# Changing a minibinder for a Rieske domain-containing protein

The target is a Rieske domain-containing protein: MITESTWTNIGPVSNYPLNLGSCVKVGGKQIAIFNLPTEQKWYAVQNFNPQNQRMVLSRGLTGDADGVPIVICPLHKYRYSLETGECFTESTYSLETFPIKVDGDSLVIEA

The starting binder: QSLWEQVEKELDAAGDSQKAVQRVVNKYKKKIGGISYNPKGHYPNLSKADLKEQKEIDKEELKDPLNQ

Modelled complex:
């Protein structure tokens, strides 16, 4: 028996504007949330950047690395895949990613 | 060179100045689409206690940019 996964309602979709990183706290974790119109998808990754030990990834720049959507940490320009959490700049650290989807008018996340 | 390589080059030149980084974002956001940059943060569901941690990060970012 392992931990149960639960979907948490984190509020109306309208609280999460396009092209604006957001941060919520679910299950004791700060989670960075991005809605990328070019991908027509929502992404959720940990807000903690292990490279500089700061809760800042929701403040980062979104971009694209050869078709893969990324977030770029604003402080040290580390690049992480929004799909997998993989760091393209260095291989030492990766981010936890979280399933996220629209459910009716609300955004739900499995953390 | 791709547009993303140009963005990265200009971000390196901008360093840790939020104003300079914002200028790069504004320059390229119409060309690339989907650029997001939110240096002030957006916290729709954080409690007052949780926001305290973010306020301390704001003080560090504004007062003591990362040169480390």
């Amino acid at each position: 028996m392992i931990t149960e996964s639960t979907w948490t309602n984190i509020g109306p979709v309208s609280n999460y504007p396009l092209n604006l990183g957001s941060c919520v706290k679910v299950g004791g974790k700060q989670i960075a949330i991005f809605n990328l119109p070019t991908e027509q998808k929502w992404y959720a990754v940990q807000n903690f950047n292990p490279q500089n030990q700061r809760m800042v990834l929701s403040r980062g720049l979104t971009g694209d690395a050869d078709g893969v959507p990324i977030v770029i940490c604003p402080l040290h320009k580390y690049r992480y895949s929004l799909e997998t959490g993989e760091c393209f700049t260095e291989s030492t650290y990766s981010l936890e990613t979280f399933p996220i989807k629209v459910d009716g008018d609300s955004l739900v996340i499995e953390a | 060179q791709s547009l993303w390589e140009q963005v990265e080059k200009e971000l390196d030149a901008a360093g840790d100045s939020q104003k300079a980084v914002q200028r790069v974002v504004n320059k390229y956001k119409k060309k690339i689409g989907g650029i997001s940059y939110n240096p002030k943060g957006h916290y729709p569901n954080l409690s007052k206690a949780d926001l305290k941690e973010q306020k301390e990060i704001d003080k560090e970012e504004l007062k003591d940019p990362l040169n480390q």

All structures and shifts in binding described here are computed predictions, untested by experiment.

## Step 1: Trp4Tyr/Asp58Tyr

The starting design is our first reference. In its first helix, Trp4 lies against target Thr62, Gly63 and Asp64; in its third, Asp58 forms a salt bridge with target Arg59. Making both tyrosine gives a predicted loss, so the reference stays. No reliable bound arrangement emerges, and either the smaller ring or the missing charge could be responsible.

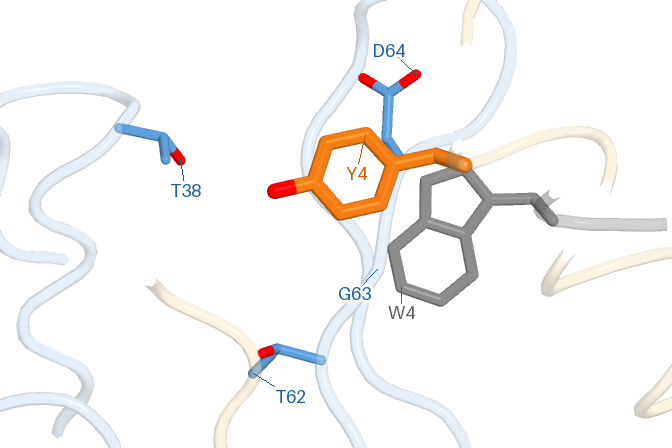
Trp4Tyr beside target Thr62, Gly63 and Asp64, with the old side chain gray, the new one orange and target residues blue. The close-ups each come from a single predicted structure, whose polar contacts are dashed; the text goes by what most predictions agree on, which may be fewer bonds.

## Step 2: Leu11Met/Val21Met/Gly33Pro/Asn45Tyr

Leu11 in helix 1 touches target Leu61 and Lys77, and Val21 in helix 2 shares that leucine. In the binder's loop, Gly33 grazes target Thr38, while Asn45 hydrogen-bonds to target Tyr16 and the Ile10 backbone and contacts Val24.

The variant is expected to be a much stronger binder and becomes the reference. Met11 keeps the same partners, Met21 moves to target Lys77, Pro33 remains peripheral, and Tyr45 rests on target Ile10. Binder Trp4 also gains target Ala65 and Val68. Better hydrophobic packing is plausible, although this step isolates no single change.

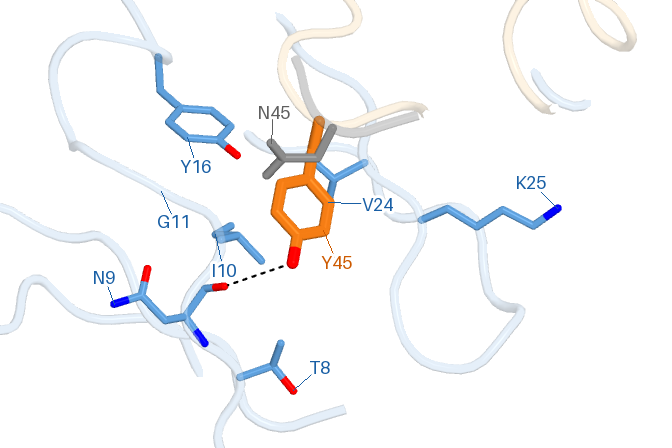
Asn45Tyr near target Ile10, Tyr16 and Val24.

## Step 3: Glu61Ile

Glu61 in binder helix 3 pairs with target Arg54. With isoleucine here, the design underperforms heavily in silico and is set aside. Ile61 instead meets target Val56, Arg59, Pro74 and Leu75. Losing the salt bridge may be costly in this sequence, but the contacts do not explain so large an effect.

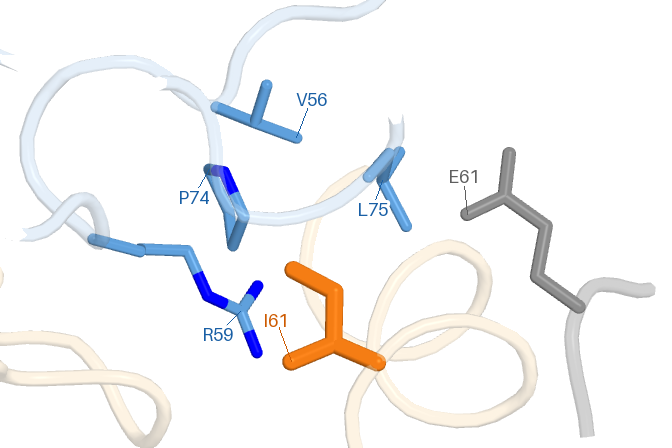
Glu61Ile with target Val56, Arg59, Pro74 and Leu75, the old binder overlaid on the new pose.

## Step 4: Met11Leu

Met11, which lies against target Leu61 and Lys77, returns to leucine. The result is a predicted loss, so methionine stays. Leu11 retains both partners, but binder Trp4 loses target Leu61, Asp64 and its hydrogen bond to the Val68 backbone. The flexible, unbranched methionine may let the whole helix sit better.

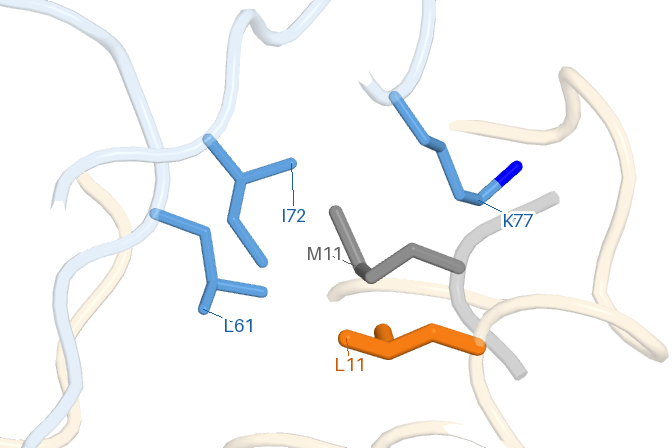
Met11Leu among target Leu61, Ile72 and Lys77.

## Step 5: Trp4Lys/Glu61Gln

Trp4 covers a target strand surface that includes Gly63, Ala65, Val68 and Ile70, while Glu61 pairs with target Arg54. This variant is expected to be a far weaker binder and is dropped. Its placement is uncertain. Lysine is probably a poor substitute for a broad ring on this largely nonpolar patch, and glutamine cannot form a salt bridge.

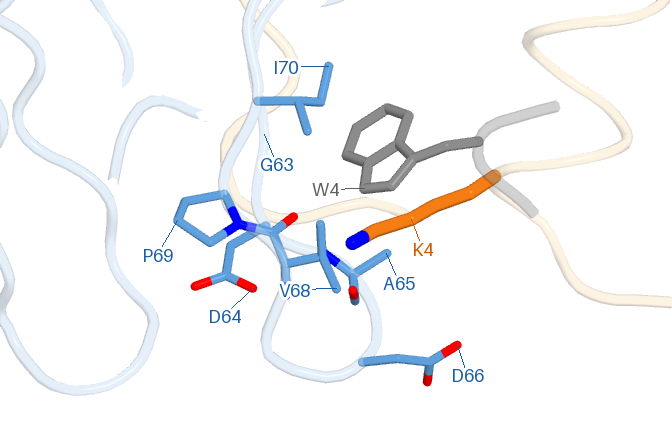
Trp4Lys overlaid on the earlier pose, near target Gly63, Ala65, Val68 and Ile70.

## Step 6: Met11Leu/Ser17Asp/Ile35Arg/Ser36Pro

Met11 and loop residue Ile35 both touch target Leu61, whereas Ser17 has no steady partner. Binder Ser36 hydrogen-bonds to target Asn19 and pairs backbone to backbone with Thr62. A large predicted loss follows, leaving the reference in place. There is no dependable complex to inspect, but proline lacks a backbone NH to donate, and arginine brings charge to a hydrophobic contact. Either could add to the cost of Leu11.

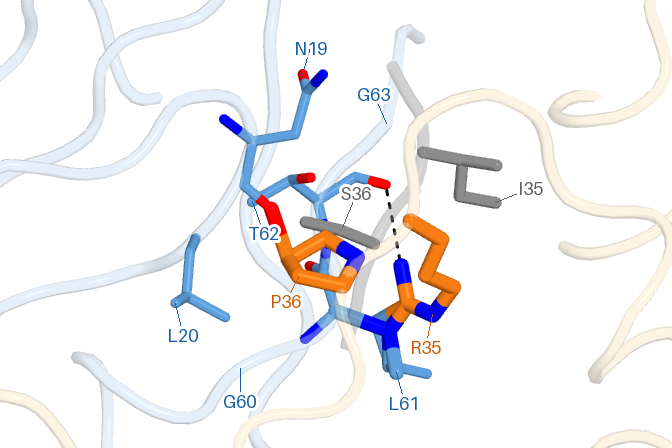
Ser36Pro and Ile35Arg near target Asn19, Leu61 and Thr62.

## Step 7: Pro44Tyr/Tyr45Ile

In the binder's loop, Pro44 sits against target Tyr16 and Ser22, and Tyr45 against target Ile10. The pair of changes underperforms badly in silico and is discarded. No clear binding mode appears. Replacing proline may loosen the loop, while branched isoleucine may fit poorly where a flat ring lay.

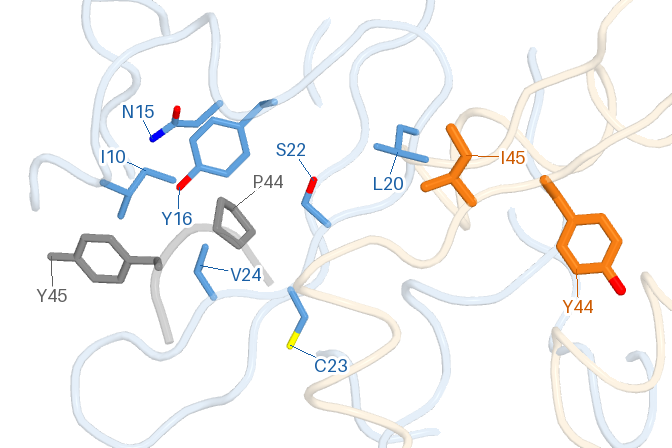
Pro44Tyr and Tyr45Ile overlaid on the earlier pose, near target Ile10, Tyr16 and Ser22.

## Step 8: Glu8Tyr/Asn38Met/Tyr43Trp/Pro44Leu

Glu8 in helix 1 bonds to target Arg79 and Thr89. Loop residues Asn38, Tyr43 and Pro44 line the target stretch from Leu20 to Cys23. The predicted loss is large, and nothing is carried forward. Without a trustworthy structure, we can only suspect that the bulkier side chains crowd the loop and sacrifice useful polar bonds.

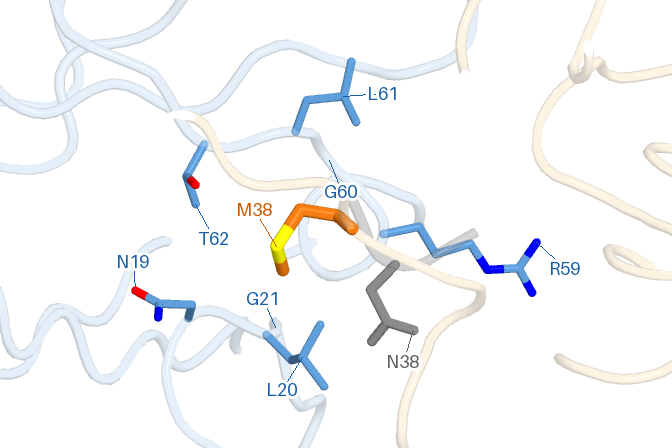
Asn38Met beside target Leu20, Gly21 and Arg59.

## Step 9: Met11Arg

Arginine replaces the methionine that touches target Leu61 and Lys77. The design is expected to be a weaker binder, so Met11 remains. Arg11 hydrogen-bonds to the backbones of target Cys73, Pro74 and His76, but leaves Leu61. Those bonds may not repay the cost of partly burying a charge and giving up hydrophobic contact.

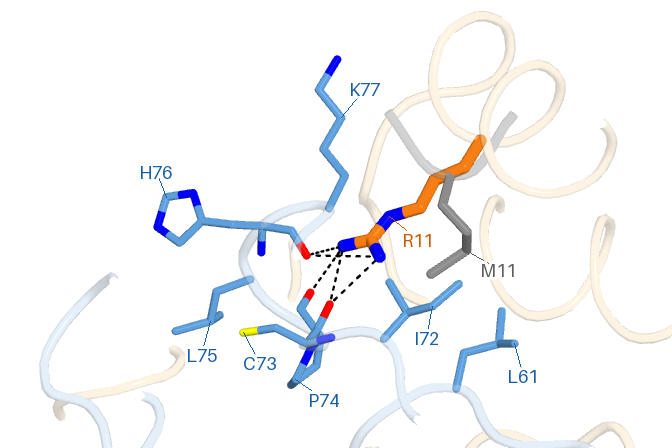
Met11Arg with target Leu61 and the stretch from Ile72 to Lys77.

## Step 10: Tyr37Thr/Pro44Lys/Tyr45Phe/Asp64Asn

All these changes fall in binder loops. Tyr37 contacts target Leu61, Pro44 target Tyr16 and Ser22, and Tyr45 target Ile10; binder Asp64 only brushes target Leu75. In silico the variant underperforms by a wide margin, and the reference holds. Its contacts cannot be assigned reliably, though losing the ring at 37 or the rigidity at 44 could unsettle the loop.

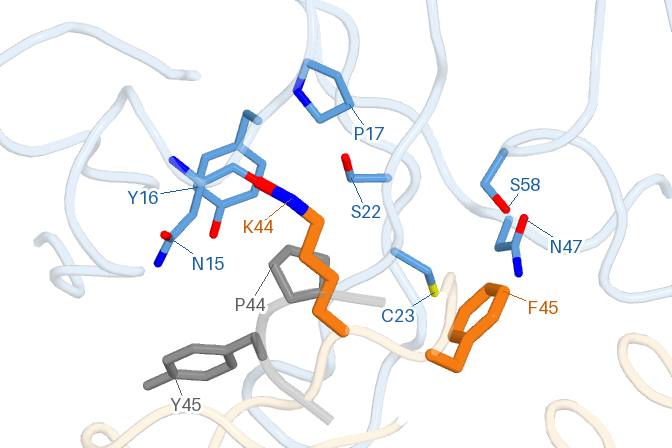
Pro44Lys and Tyr45Phe near target Asn15, Tyr16 and Ser22.

## Step 11: Glu8Gln/Glu61Ile

Both binder glutamates form salt bridges, Glu8 with target Arg79 and Glu61 with target Arg54. Replacing them together brings a predicted gain and a new reference. Gln8 hydrogen-bonds to target Arg79 and the Lys77 backbone, while Ile61 leans on target Arg59 and Leu75.

This sequence differs from that of step 3 only at position 8, so glutamine makes the difference when Ile61 is present. Its amide can both donate and accept hydrogen bonds, which may suit this site better than a carboxylate. Whether Ile61 itself helps remains open.

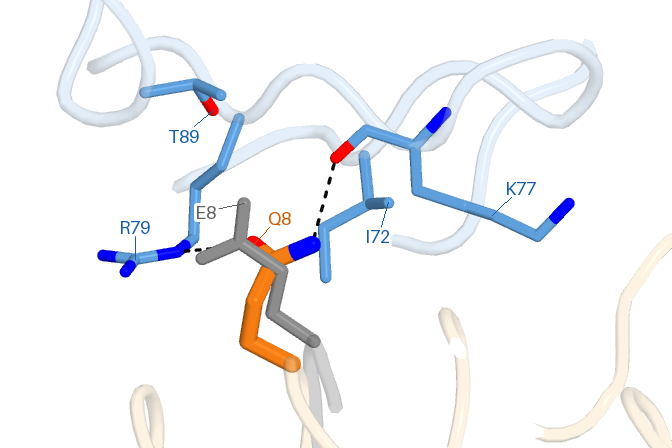
Glu8Gln among target Ile72, Lys77, Arg79 and Thr89.

## Step 12: Gln8Glu/Met11Leu/Lys40Pro/Tyr45Val

Gln8 and Met11 both engage target Lys77, and loop residue Lys40 skims target Arg59. Binder Tyr45 now touches target Ile10, Gly11 and Val24 and bonds to Asn15 and Lys25. The combination is expected to be a much weaker binder and is not kept. It finds no convincing position on the target. Undoing favorable choices at 8 and 11 probably contributes, and valine offers less surface than tyrosine.

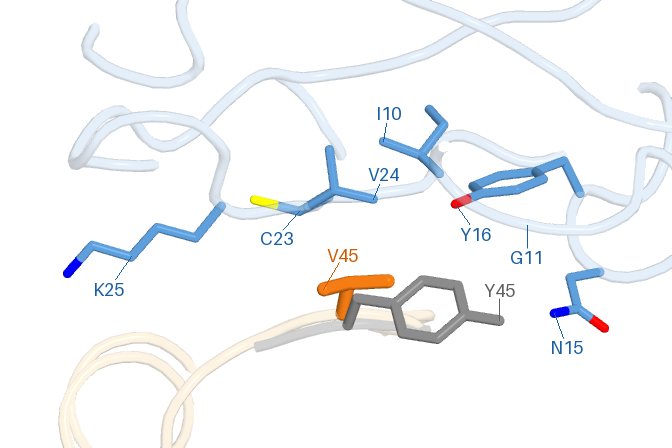
Tyr45Val near target Ile10, Asn15, Val24 and Lys25.

## Step 13: Glu60His

Glu60 in helix 3 forms a salt bridge with target Arg54 and touches Leu75. With histidine, predicted binding is essentially unchanged, and the reference keeps glutamate. His60 lies against target Arg54 and hydrogen-bonds to it, which may compensate for the missing charge pair.

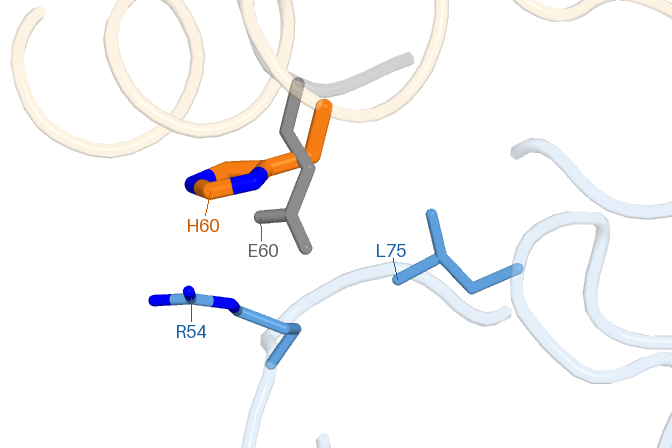
Glu60His beside target Arg54 and Leu75.

## Step 14: Gln8Glu/Lys40Ile/Tyr43Ser/Asp50Glu

Gln8 bonds to target Lys77 and Arg79, and Lys40 hardly reaches target Arg59. Tyr43 covers target Cys23 and hydrogen-bonds to Arg59, while Asp50 in binder helix 3 pairs with target Lys25. A large predicted loss rules this set out. Glu8 and Glu50 form salt bridges and Ile40 stays marginal, but Ser43 scarcely meets target Cys23. The missing ring and the lost bond from position 8 to the target backbone are both plausible causes.

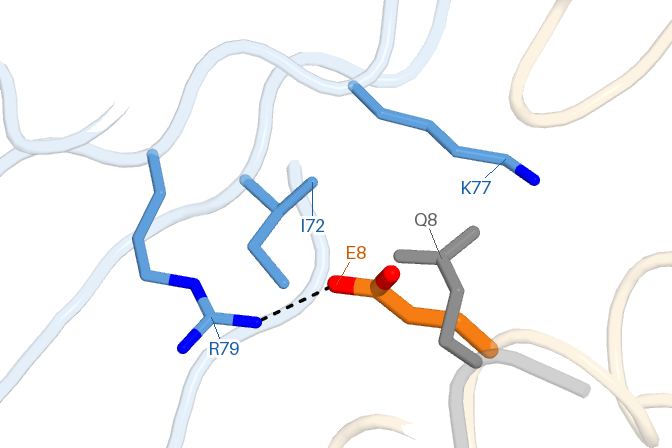
Gln8Glu with target Ile72, Lys77 and Arg79, the old binder overlaid on the new pose.

## Step 15: Trp4Gln/Met11Leu/Ser36Pro/Asn38Pro

Trp4 and Met11 hold helix 1 against the target's strands; Ser36 bonds to target Asn19 and Thr62, and Asn38 touches target Leu20. The variant greatly underperforms in silico and is dropped. The binder shifts: Gln4 and Pro36 have no stable partners, and Leu11 only grazes target Leu61, although Pro38 retains target Leu20. Weakening the helix and loop anchors together probably explains the movement.

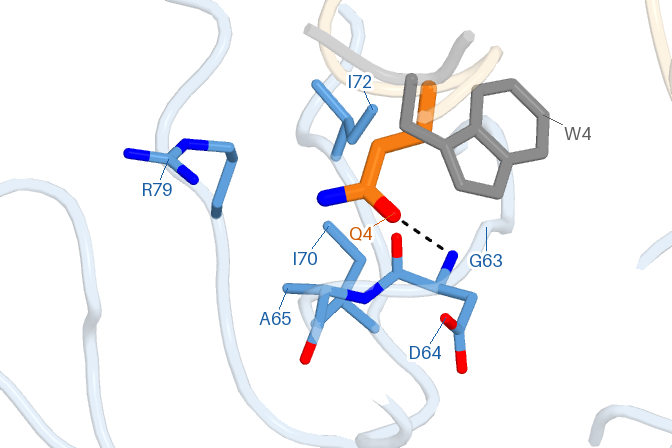
Trp4Gln with target Gly63, Ala65, Ile70 and Arg79, the old binder overlaid on the new pose.

## Step 16: Pro39Asp/Glu60Asp

Loop residue Pro39 bonds through its backbone to target Arg59, and Glu60 reaches target Arg54 and Leu75. Aspartate at both sites yields a predicted loss, so neither is adopted. Asp39 preserves the backbone bond, but Asp60 makes no lasting contact. It may simply be too short, though a more flexible loop could also contribute.

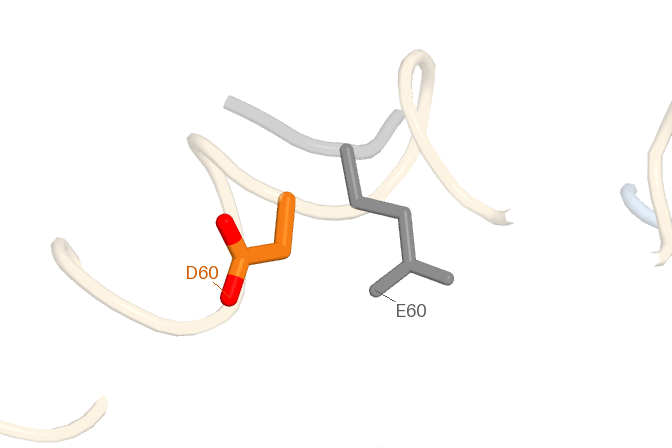
Glu60Asp, with the old binder overlaid on the new pose and no target residue close enough to draw.

## Step 17: Met11Leu/Ser36Arg

Met11 contacts target Leu61, Ile72 and Lys77, while Ser36 bonds to target Asn19 and Thr62. This design is expected to be a weaker binder, and the reference stands. Leu11 keeps those partners; Arg36 preserves the backbone pairing and adds bonds to target Leu18 and Asn35. The contacts offer little explanation, but step 4 suggests that leucine could account for the loss.

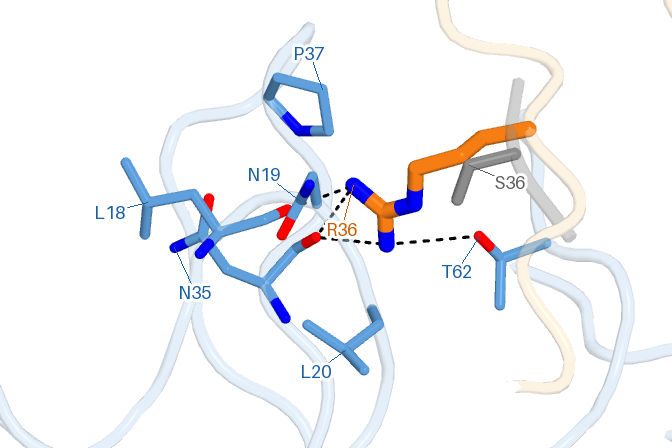
Ser36Arg near target Leu18, Asn19, Asn35 and Thr62.

## Step 18: Asp50Leu

Asp50 in helix 3 forms a salt bridge with target Lys25 and a hydrogen bond with Gln30. The leucine variant outperforms the reference in silico and replaces it. Leu50 rests against target Gln30, while binder Glu53 bonds to target Lys25 and Gln30. With a neighbor satisfying those polar groups, a nonpolar side chain may be cheaper to bury here than aspartate.

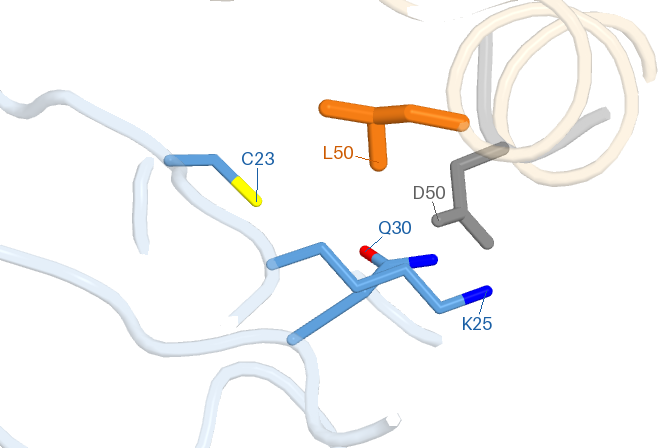
Asp50Leu beside target Cys23, Lys25 and Gln30.

## The resulting design

The best design carries Glu8Gln/Leu11Met/Val21Met/Gly33Pro/Asn45Tyr/Asp50Leu/Glu61Ile and is expected to be a much stronger binder than the start.

Its sequence: QSLWEQVQKEMDAAGDSQKAMQRVVNKYKKKIPGISYNPKGHYPYLSKALLKEQKEIDKEILKDPLNQ

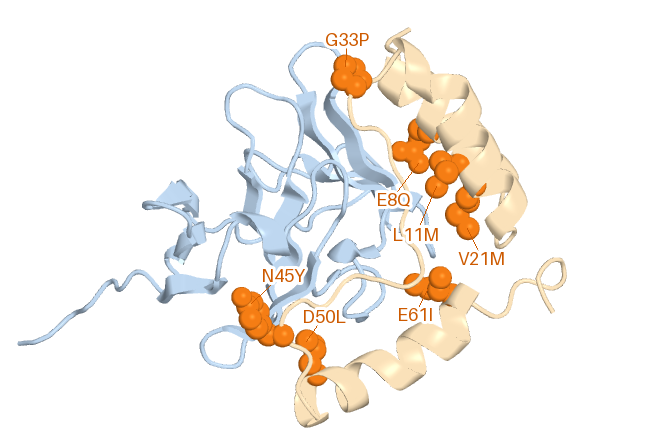
The whole complex, with the target pale blue, the binder pale orange and side chains that differ from the start as orange spheres.

## What this target wants from a binder

In helix 1, the predictions favor tryptophan at 4, spread over target Gly63, Ala65, Val68 and Ile70. They prefer methionine to leucine or arginine at 11, against target Leu61, Ile72 and Lys77, and a neutral amide at 8, at least alongside binder Ile61.

In the loop, the favored design pairs the backbones of Ser36 and His42 with target Thr62 and Cys23, and keeps Pro44 and tyrosines at 37, 43 and 45. Every variant that puts proline at 36 or removes it from 44 shows a large predicted loss, though always together with other changes.

In helix 3, the predictions favor leucine at 50 amid acidic residues: Glu53, Asp58 and Glu60 meet target Lys25, Arg59 and Arg54, respectively. Position 60 seems to need reach more than charge, since histidine serves about as well.

The computed results argue against shrinking the aromatic anchors, placing charge on the hydrophobic strand surface, or introducing Ile61 while binder position 8 is still glutamate.